Biochemist: How does a binder grip helices whose exposed leucines and valine lie among charged side chains, beside a polar loop? That is the problem on probable 26S proteasome non-ATPase regulatory subunit 9 from Caenorhabditis elegans.

The target is: MDHHSKAKELLQQRDELDGKIKELMLVLETNNSTMDSPLLDAEGYPLNTIDVYAVRHARHDLICLRNDRAALTEKIVVEMENENKEVSGQTATSEEKPVHRTSNEPFVKISSVVELSPADIGGFRKDDLIIQYGNLHHGNFNDMQEVAQITKQSEDKIIRVTVIRENRPVRLEICPKKWSGPGLLGCNIVPISGANV

The starting nanobody, numbered sequentially, is: ELQLVESGGGLVQAGGSLTVSCAASGFTEPPIGMGWSRQAPGKERELVAGINSRGNINYADTVKGRFTISRDNAKNTLYLQMNSLKPEDTAMYYCARVEYDPRSRRFIAYWGQGTQVTVSG

Co-folded model of the target and the binder:
Amino acid sequence: MDHHSKAKELLQQRDELDGKIKELMLVLETNNSTMDSPLLDAEGYPLNTIDVYAVRHARHDLICLRNDRAALTEKIVVEMENENKEVSGQTATSEEKPVHRTSNEPFVKISSVVELSPADIGGFRKDDLIIQYGNLHHGNFNDMQEVAQITKQSEDKIIRVTVIRENRPVRLEICPKKWSGPGLLGCNIVPISGANV
Amino acid sequence: ELQLVESGGGLVQAGGSLTVSCAASGFTEPPIGMGWSRQAPGKERELVAGINSRGNINYADTVKGRFTISRDNAKNTLYLQMNSLKPEDTAMYYCARVEYDPRSRRFIAYWGQGTQVTVSG
Repeated sequence: MDHHSKAKELLQQRDELDGKIKELMLVLETNNSTMDSPLLDAEGYPLNTIDVYAVRHARHDLICLRNDRAALTEKIVVEMENENKEVSGQTATSEEKPVHRTSNEPFVKISSVVELSPADIGGFRKDDLIIQYGNLHHGNFNDMQEVAQITKQSEDKIIRVTVIRENRPVRLEICPKKWSGPGLLGCNIVPISGANV
Repeated sequence: ELQLVESGGGLVQAGGSLTVSCAASGFTEPPIGMGWSRQAPGKERELVAGINSRGNINYADTVKGRFTISRDNAKNTLYLQMNSLKPEDTAMYYCARVEYDPRSRRFIAYWGQGTQVTVSG
């Protein structure tokens, strides 16, 4: 894939993120709230004019999406700079190889999800069969440490995940983060038996 | 089918008044929030009036005292009464609705197609 096509794909992804950010900003705006506005009155009681749970949930999701938007913007700049080099002929040779993908074969399964965890808020459900976890898929998956590494590297960033749920593909955006429980997600992910015992 | 349909836009002289309405159909979940946003050419969409899940109403500073949001729950209709209109109020006005989907545990925003309000000076 050339740099022009990669930049267009990344711009589309950023546009999709901007749409989700606008949806979450609407939650804050209808509650006369911002990322930093107080949730308590001067006497320390919860404000009764706002939906405190909705505002906290939207703030959580916005942190993850805004971090991912910034990362996408950096990638777009890099791809545009590389496109300019290729047009000028300074870097006509590319060393990039095709990435192999296996389209629909599951490789891991969600066996449990803790309520209100990052996994739960991101939309994981028990018995989801993962076919894509970031850049991992059936064709390049070797062991569970790869899933853990992607999760750790993506703290406060979106991981794009595709699952099979009720025999249909569902695309999810999961944001690993520190929370009140252990780990960054709060779910249990197990290999499917064809990959490990 | 889920729909938000705005109506009532048009051309009006500065200082005039106009009411736009938004009919909602097909929604089965109660909204977390509802409101009116506007977008002028070359500008970002901004919320001008909103009602949250607790019934609290808020307005953008640029429209306070001139615009009034209201709803009729029996008709599933949201209204925006716009008084003392100025040329800078010229914009496409969009009805907005936010729900929380408990199955996906995500917020979902819905927008209508918009109704044009043009204020000539």

Structural biologist: Every structure and binding outcome here is computed, not measured.

Biochemist: Binder S104 has no steady contact, and I108 grazes target E23. Does S104L/I108V make binding worse or better?

Structural biologist: Better, by prediction, so it becomes the template for further mutations. Neither position gains contacts, but binder V98 reaches target V27, and binder N58 bonds to target T30's backbone. The benefit may be indirect, through CDR3's shape.

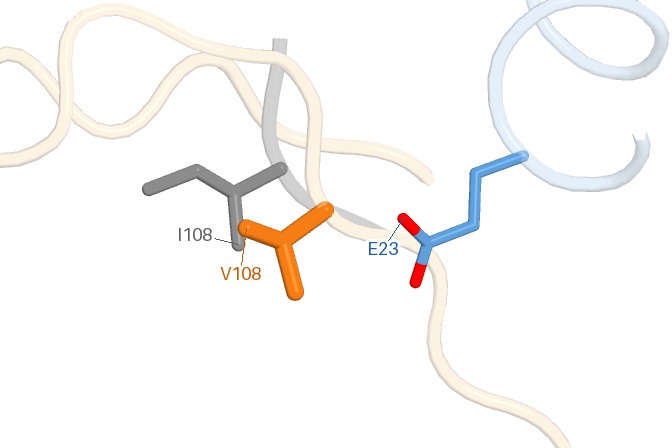
I108V beside target E23, with the old side chain gray, the new orange and the target blue. Dashes in these pictures mark polar contacts in a single prediction; a bond that most other predictions lack is treated as absent in the text.

Biochemist: In CDR2, R54 touches target N48, I50 and D51, while binder N56 rests on target T49. Is binding predicted to drop with R54K/N56S?

Structural biologist: No, it should stay level, and the template stands. Lysine trades target N48, including a backbone hydrogen bond, for T49, whose backbone also bonds to the serine. These changes may cancel.

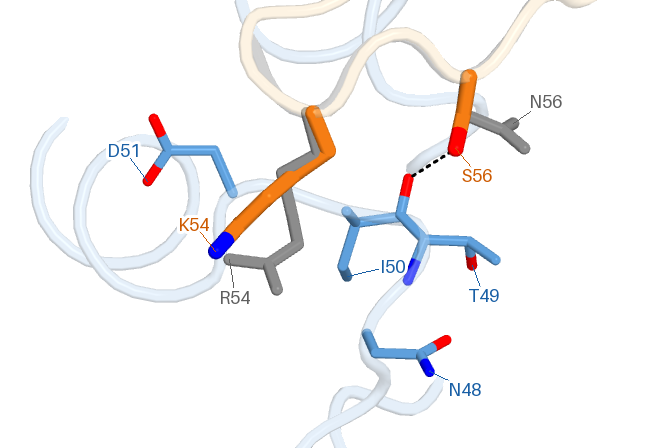
R54K/N56S with target N48, T49, I50 and D51.

Biochemist: Binder P102 lacks a steady partner. Does N56S/P102R retain, exceed or fall short of the template's binding?

Structural biologist: It retains it in the model and is not adopted. Serine again bonds to target T49, but binder R54 loses target N48, and the new arginine finds no partner.

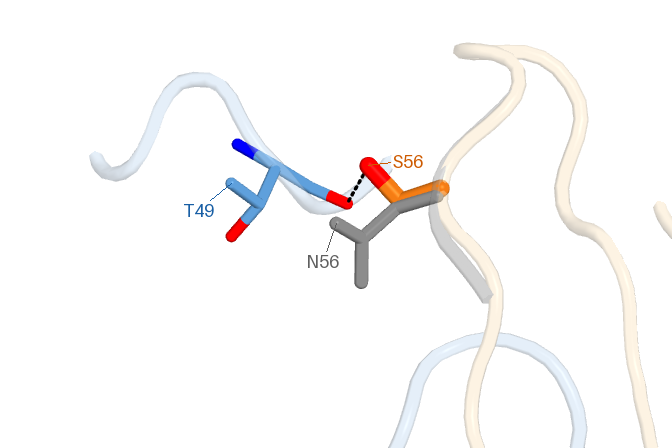
N56S beside target T49.

Biochemist: Binder I32 brushes target V27, D51 and A54, binder M34 grazes target T30, and binder D101 has no lasting contact. Does I32V/M34Q/R54K/D101N gain affinity?

Structural biologist: Yes, predicted affinity improves slightly, making this the template. Valine adds a glancing contact with target N31, and lysine lies against target T49, I50 and D51. No single mutation can take the credit.

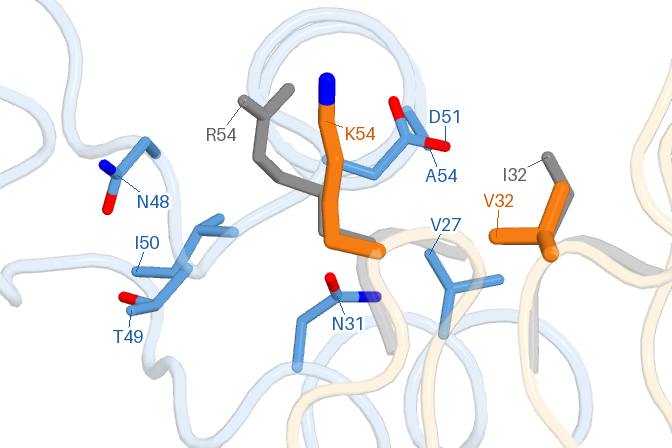
R54K and I32V with target V27, N31, N48 to D51, and A54.

Biochemist: Binder E29 has no regular contact, and N56 still meets target T49. Does E29D/N56S hurt or help?

Structural biologist: It hurts predicted binding, so the template stays. Serine makes its bond, but binder R106 loses a salt bridge to target E23, and binder W111 leaves target L26. Those distant losses may be responsible.

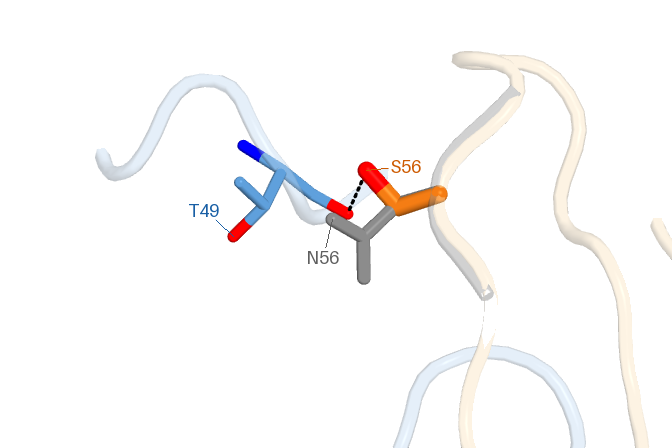
N56S against target T49.

Biochemist: Binder G33 just reaches target T30, and binder V98 covers target L26 and V27. Is G33Q/V98M worse or better?

Structural biologist: Far worse, the model says. Glutamine bonds to target T30 and L26's backbone, and methionine meets target E23 and V27. However, the pose shifts, pulling binder L47 off target E29 and T30. Added bulk probably spoils the fit.

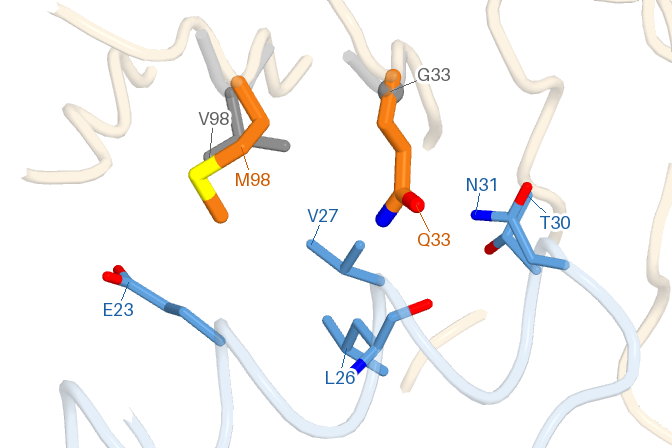
G33Q/V98M with target E23, L26, V27, T30 and N31.

Biochemist: Binder I57, next to N56, makes no steady contact. Assuming N56S/I57T, does predicted binding drop?

Structural biologist: No, it holds level, leaving the template unchanged. Serine's bond returns and binder R105 forms a salt bridge with target D127, perhaps offsetting lost packing on target L26 and T30.

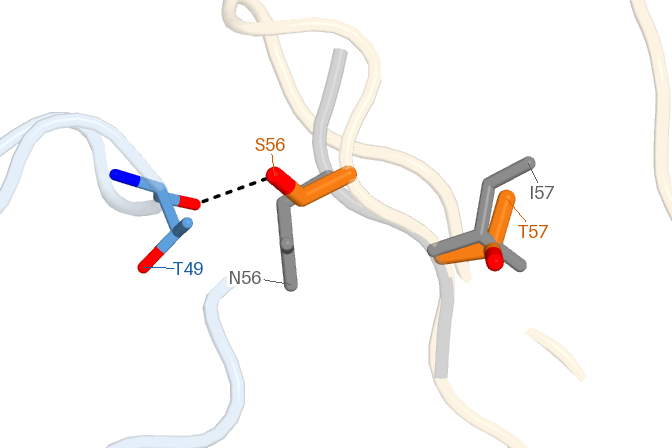
N56S/I57T near target T49.

Biochemist: Binder V32 touches lightly, S53 and K54 both meet target D51, and binder F107 nestles among target L24, V27, A54, H57 and A58. How does V32I/S53R/K54N/F107H compare with the template?

Structural biologist: Its predicted binding falls far short. Arginine gains a salt bridge to target D51, isoleucine meets A54, and asparagine bonds to the target loop's backbone. But histidine loses target A54 and A58. A smaller, more polar ring plausibly suits that greasy patch poorly, though four mutations blur the cause.

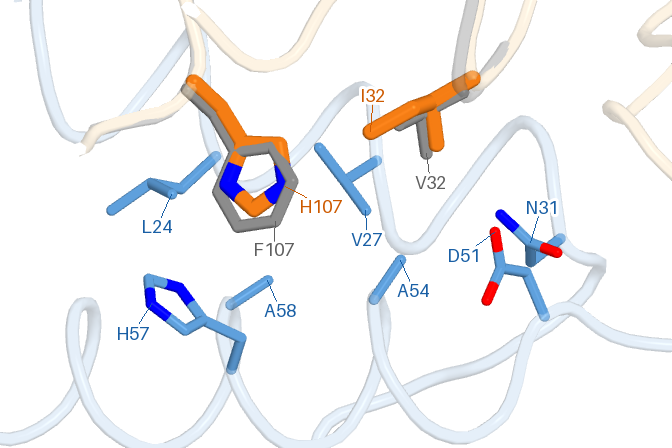
F107H and V32I with target L24, V27, N31, D51, A54, H57 and A58.

Biochemist: Back at binder N56, on target T49, and its unengaged neighbor, is N56S/I57P a gain in affinity?

Structural biologist: Yes, a computed gain, and it becomes the template. Serine bonds to target T49's backbone, and binder R106 leans on target K20. Proline makes no steady contact, but since the other N56S pairings bring no gain, it may help by stiffening CDR2.

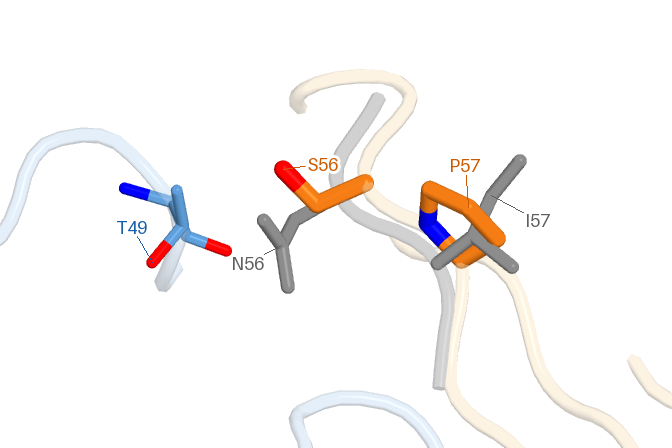
N56S/I57P beside target T49.

Biochemist: Binder G50 skims target T30, and binder S56 now holds target T49. Does G50Q/S56T hurt or help?

Structural biologist: It is predicted to hurt badly. No reliable pose emerges, so contacts cannot explain it. Possibly glutamine has no room where glycine sits.

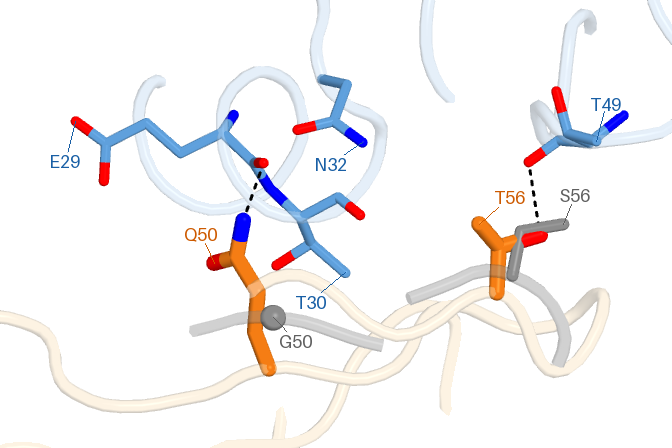
G50Q/S56T with target E29, T30, N32 and T49.

Biochemist: Binder N52 hydrogen-bonds to target N31 and T49, and binder A109's backbone to target E23. Is N52T/A109W worse or better?

Structural biologist: Much worse, by prediction. Threonine loses the bond to target N31. Tryptophan spreads over target E23, L26, V27 and T30, while binder V98 loses its packing. Crowding, the missing bond or both could be to blame.

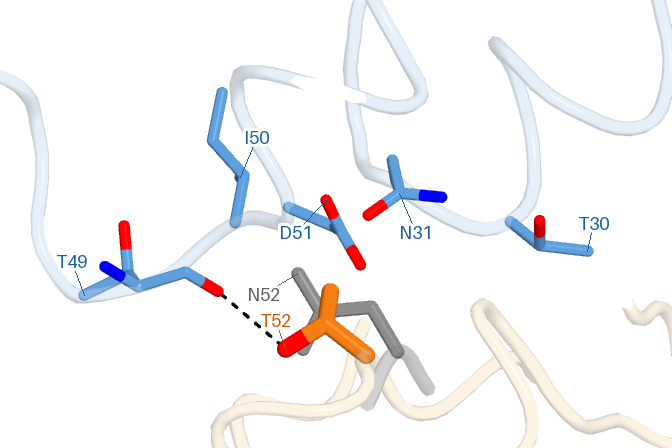
N52T with target T30, N31, T49, I50 and D51.

Biochemist: Suppose F107R/A109D replaces the ring on the hydrophobic patch and the alanine against target E23. Is binding expected to drop?

Structural biologist: Yes, steeply, with no trustworthy pose. Charge on a nonpolar patch and an acid beside a glutamate are both plausible causes.

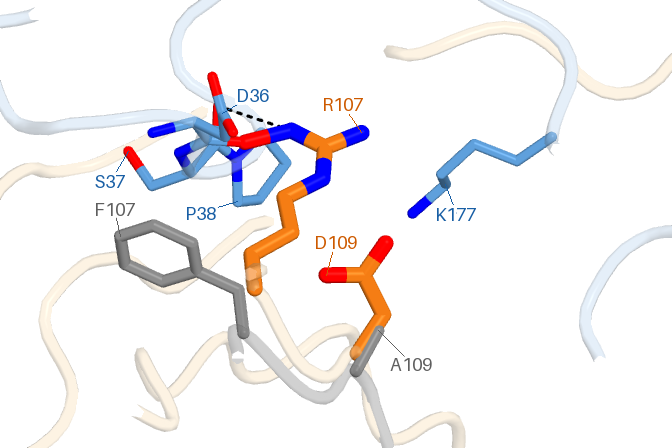
F107R/A109D with target D36, S37, P38 and K177.

Biochemist: Binder S53 and N58 bond to target D51 and T30, respectively, while binder A96 meets target L26 and binder V108 grazes target E23. Does S53K/N58H/A96I/V108K match, exceed or trail the template?

Structural biologist: It trails far behind in modelled binding. The bond to target D51 disappears, and histidine bonds to target E29's backbone instead. Positions 96 and 108 keep their partners, but binder R106 loses its salt bridge. Disrupted polar pairing may contribute.

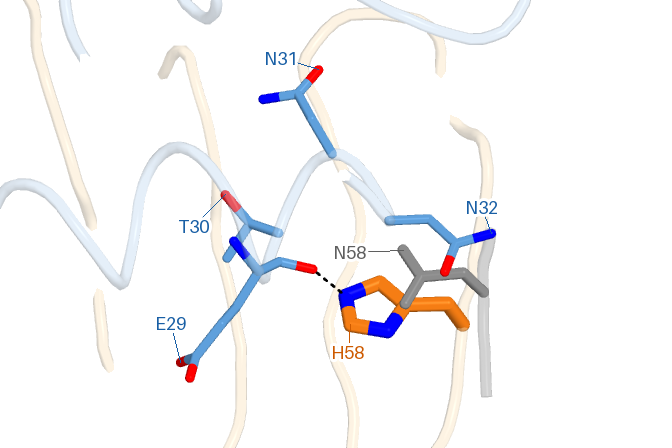
N58H with target E29, T30, N31 and N32.

Biochemist: Binder Y100 lies against target H57, and binder A109 against target E23. Does Y100T/A109H raise affinity?

Structural biologist: No, predicted affinity falls sharply, and the pose is uncertain. Lost aromatic packing or crowding at binder position 109 could explain it.

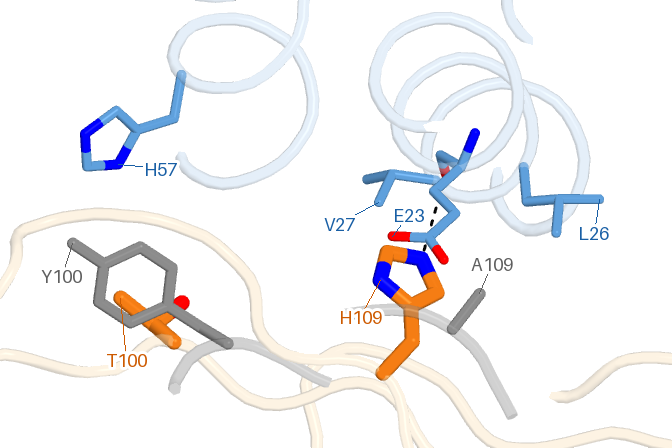
Y100T/A109H with target E23, L26, V27 and H57.

Biochemist: Binder Q34 and V108 only brush target T30 and E23, respectively. Does reverting them with Q34M/V108I hurt or help?

Structural biologist: Neither, in the prediction, so the template stays. Both contacts remain faint, suggesting these positions tolerate either residue.

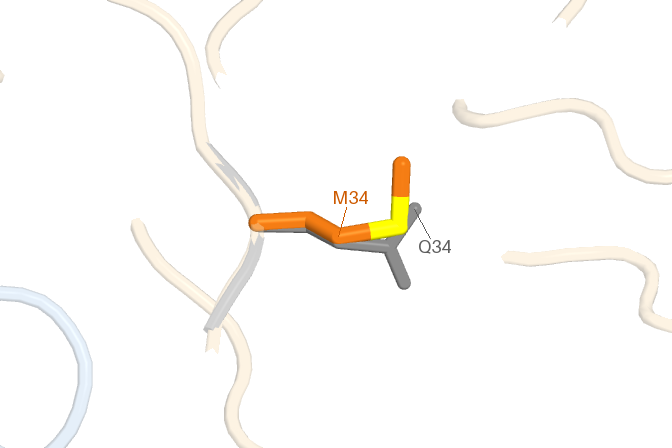
Q34M, with no target residue close enough to draw.

Biochemist: Which design is best overall?

Structural biologist: The one carrying I32V/M34Q/R54K/N56S/I57P/D101N/S104L/I108V. Its predicted binding is far better than the start's, and its interface is modelled confidently.

Its sequence is: ELQLVESGGGLVQAGGSLTVSCAASGFTEPPVGQGWSRQAPGKERELVAGINSKGSPNYADTVKGRFTISRDNAKNTLYLQMNSLKPEDTAMYYCARVEYNPRLRRFVAYWGQGTQVTVSG

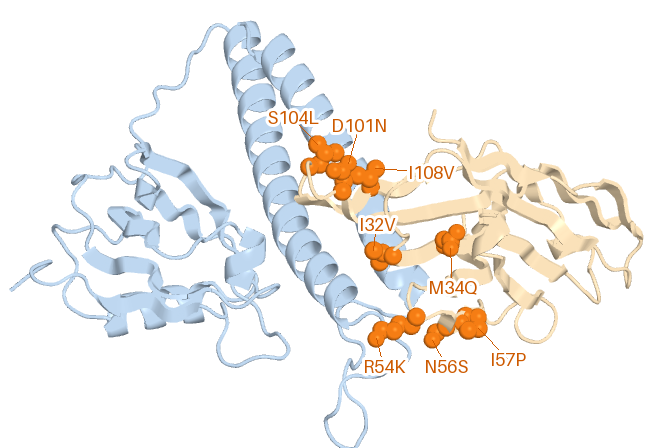
The final complex, target pale blue and binder pale orange, with mutated side chains as orange spheres.

Biochemist: What does this target want from a binder?

Structural biologist: The predictions favor hydrophobic cover for the helices: aromatic binder F107 and Y100 around target H57, and binder A96, V98 and W111 over target L26. Target E23 pairs with binder R106 and the backbone of a small A109. In CDR2, they favor compact hydrogen-bonding residues, N52, S53 and N58, plus S56 when accompanied by P57.

They disfavor variants that enlarge binder G33, G50 or A109, put a long cation at 53, or make 107 polar, although each of those mutations comes with others. Extra contacts seem to count for little when they displace the existing fit.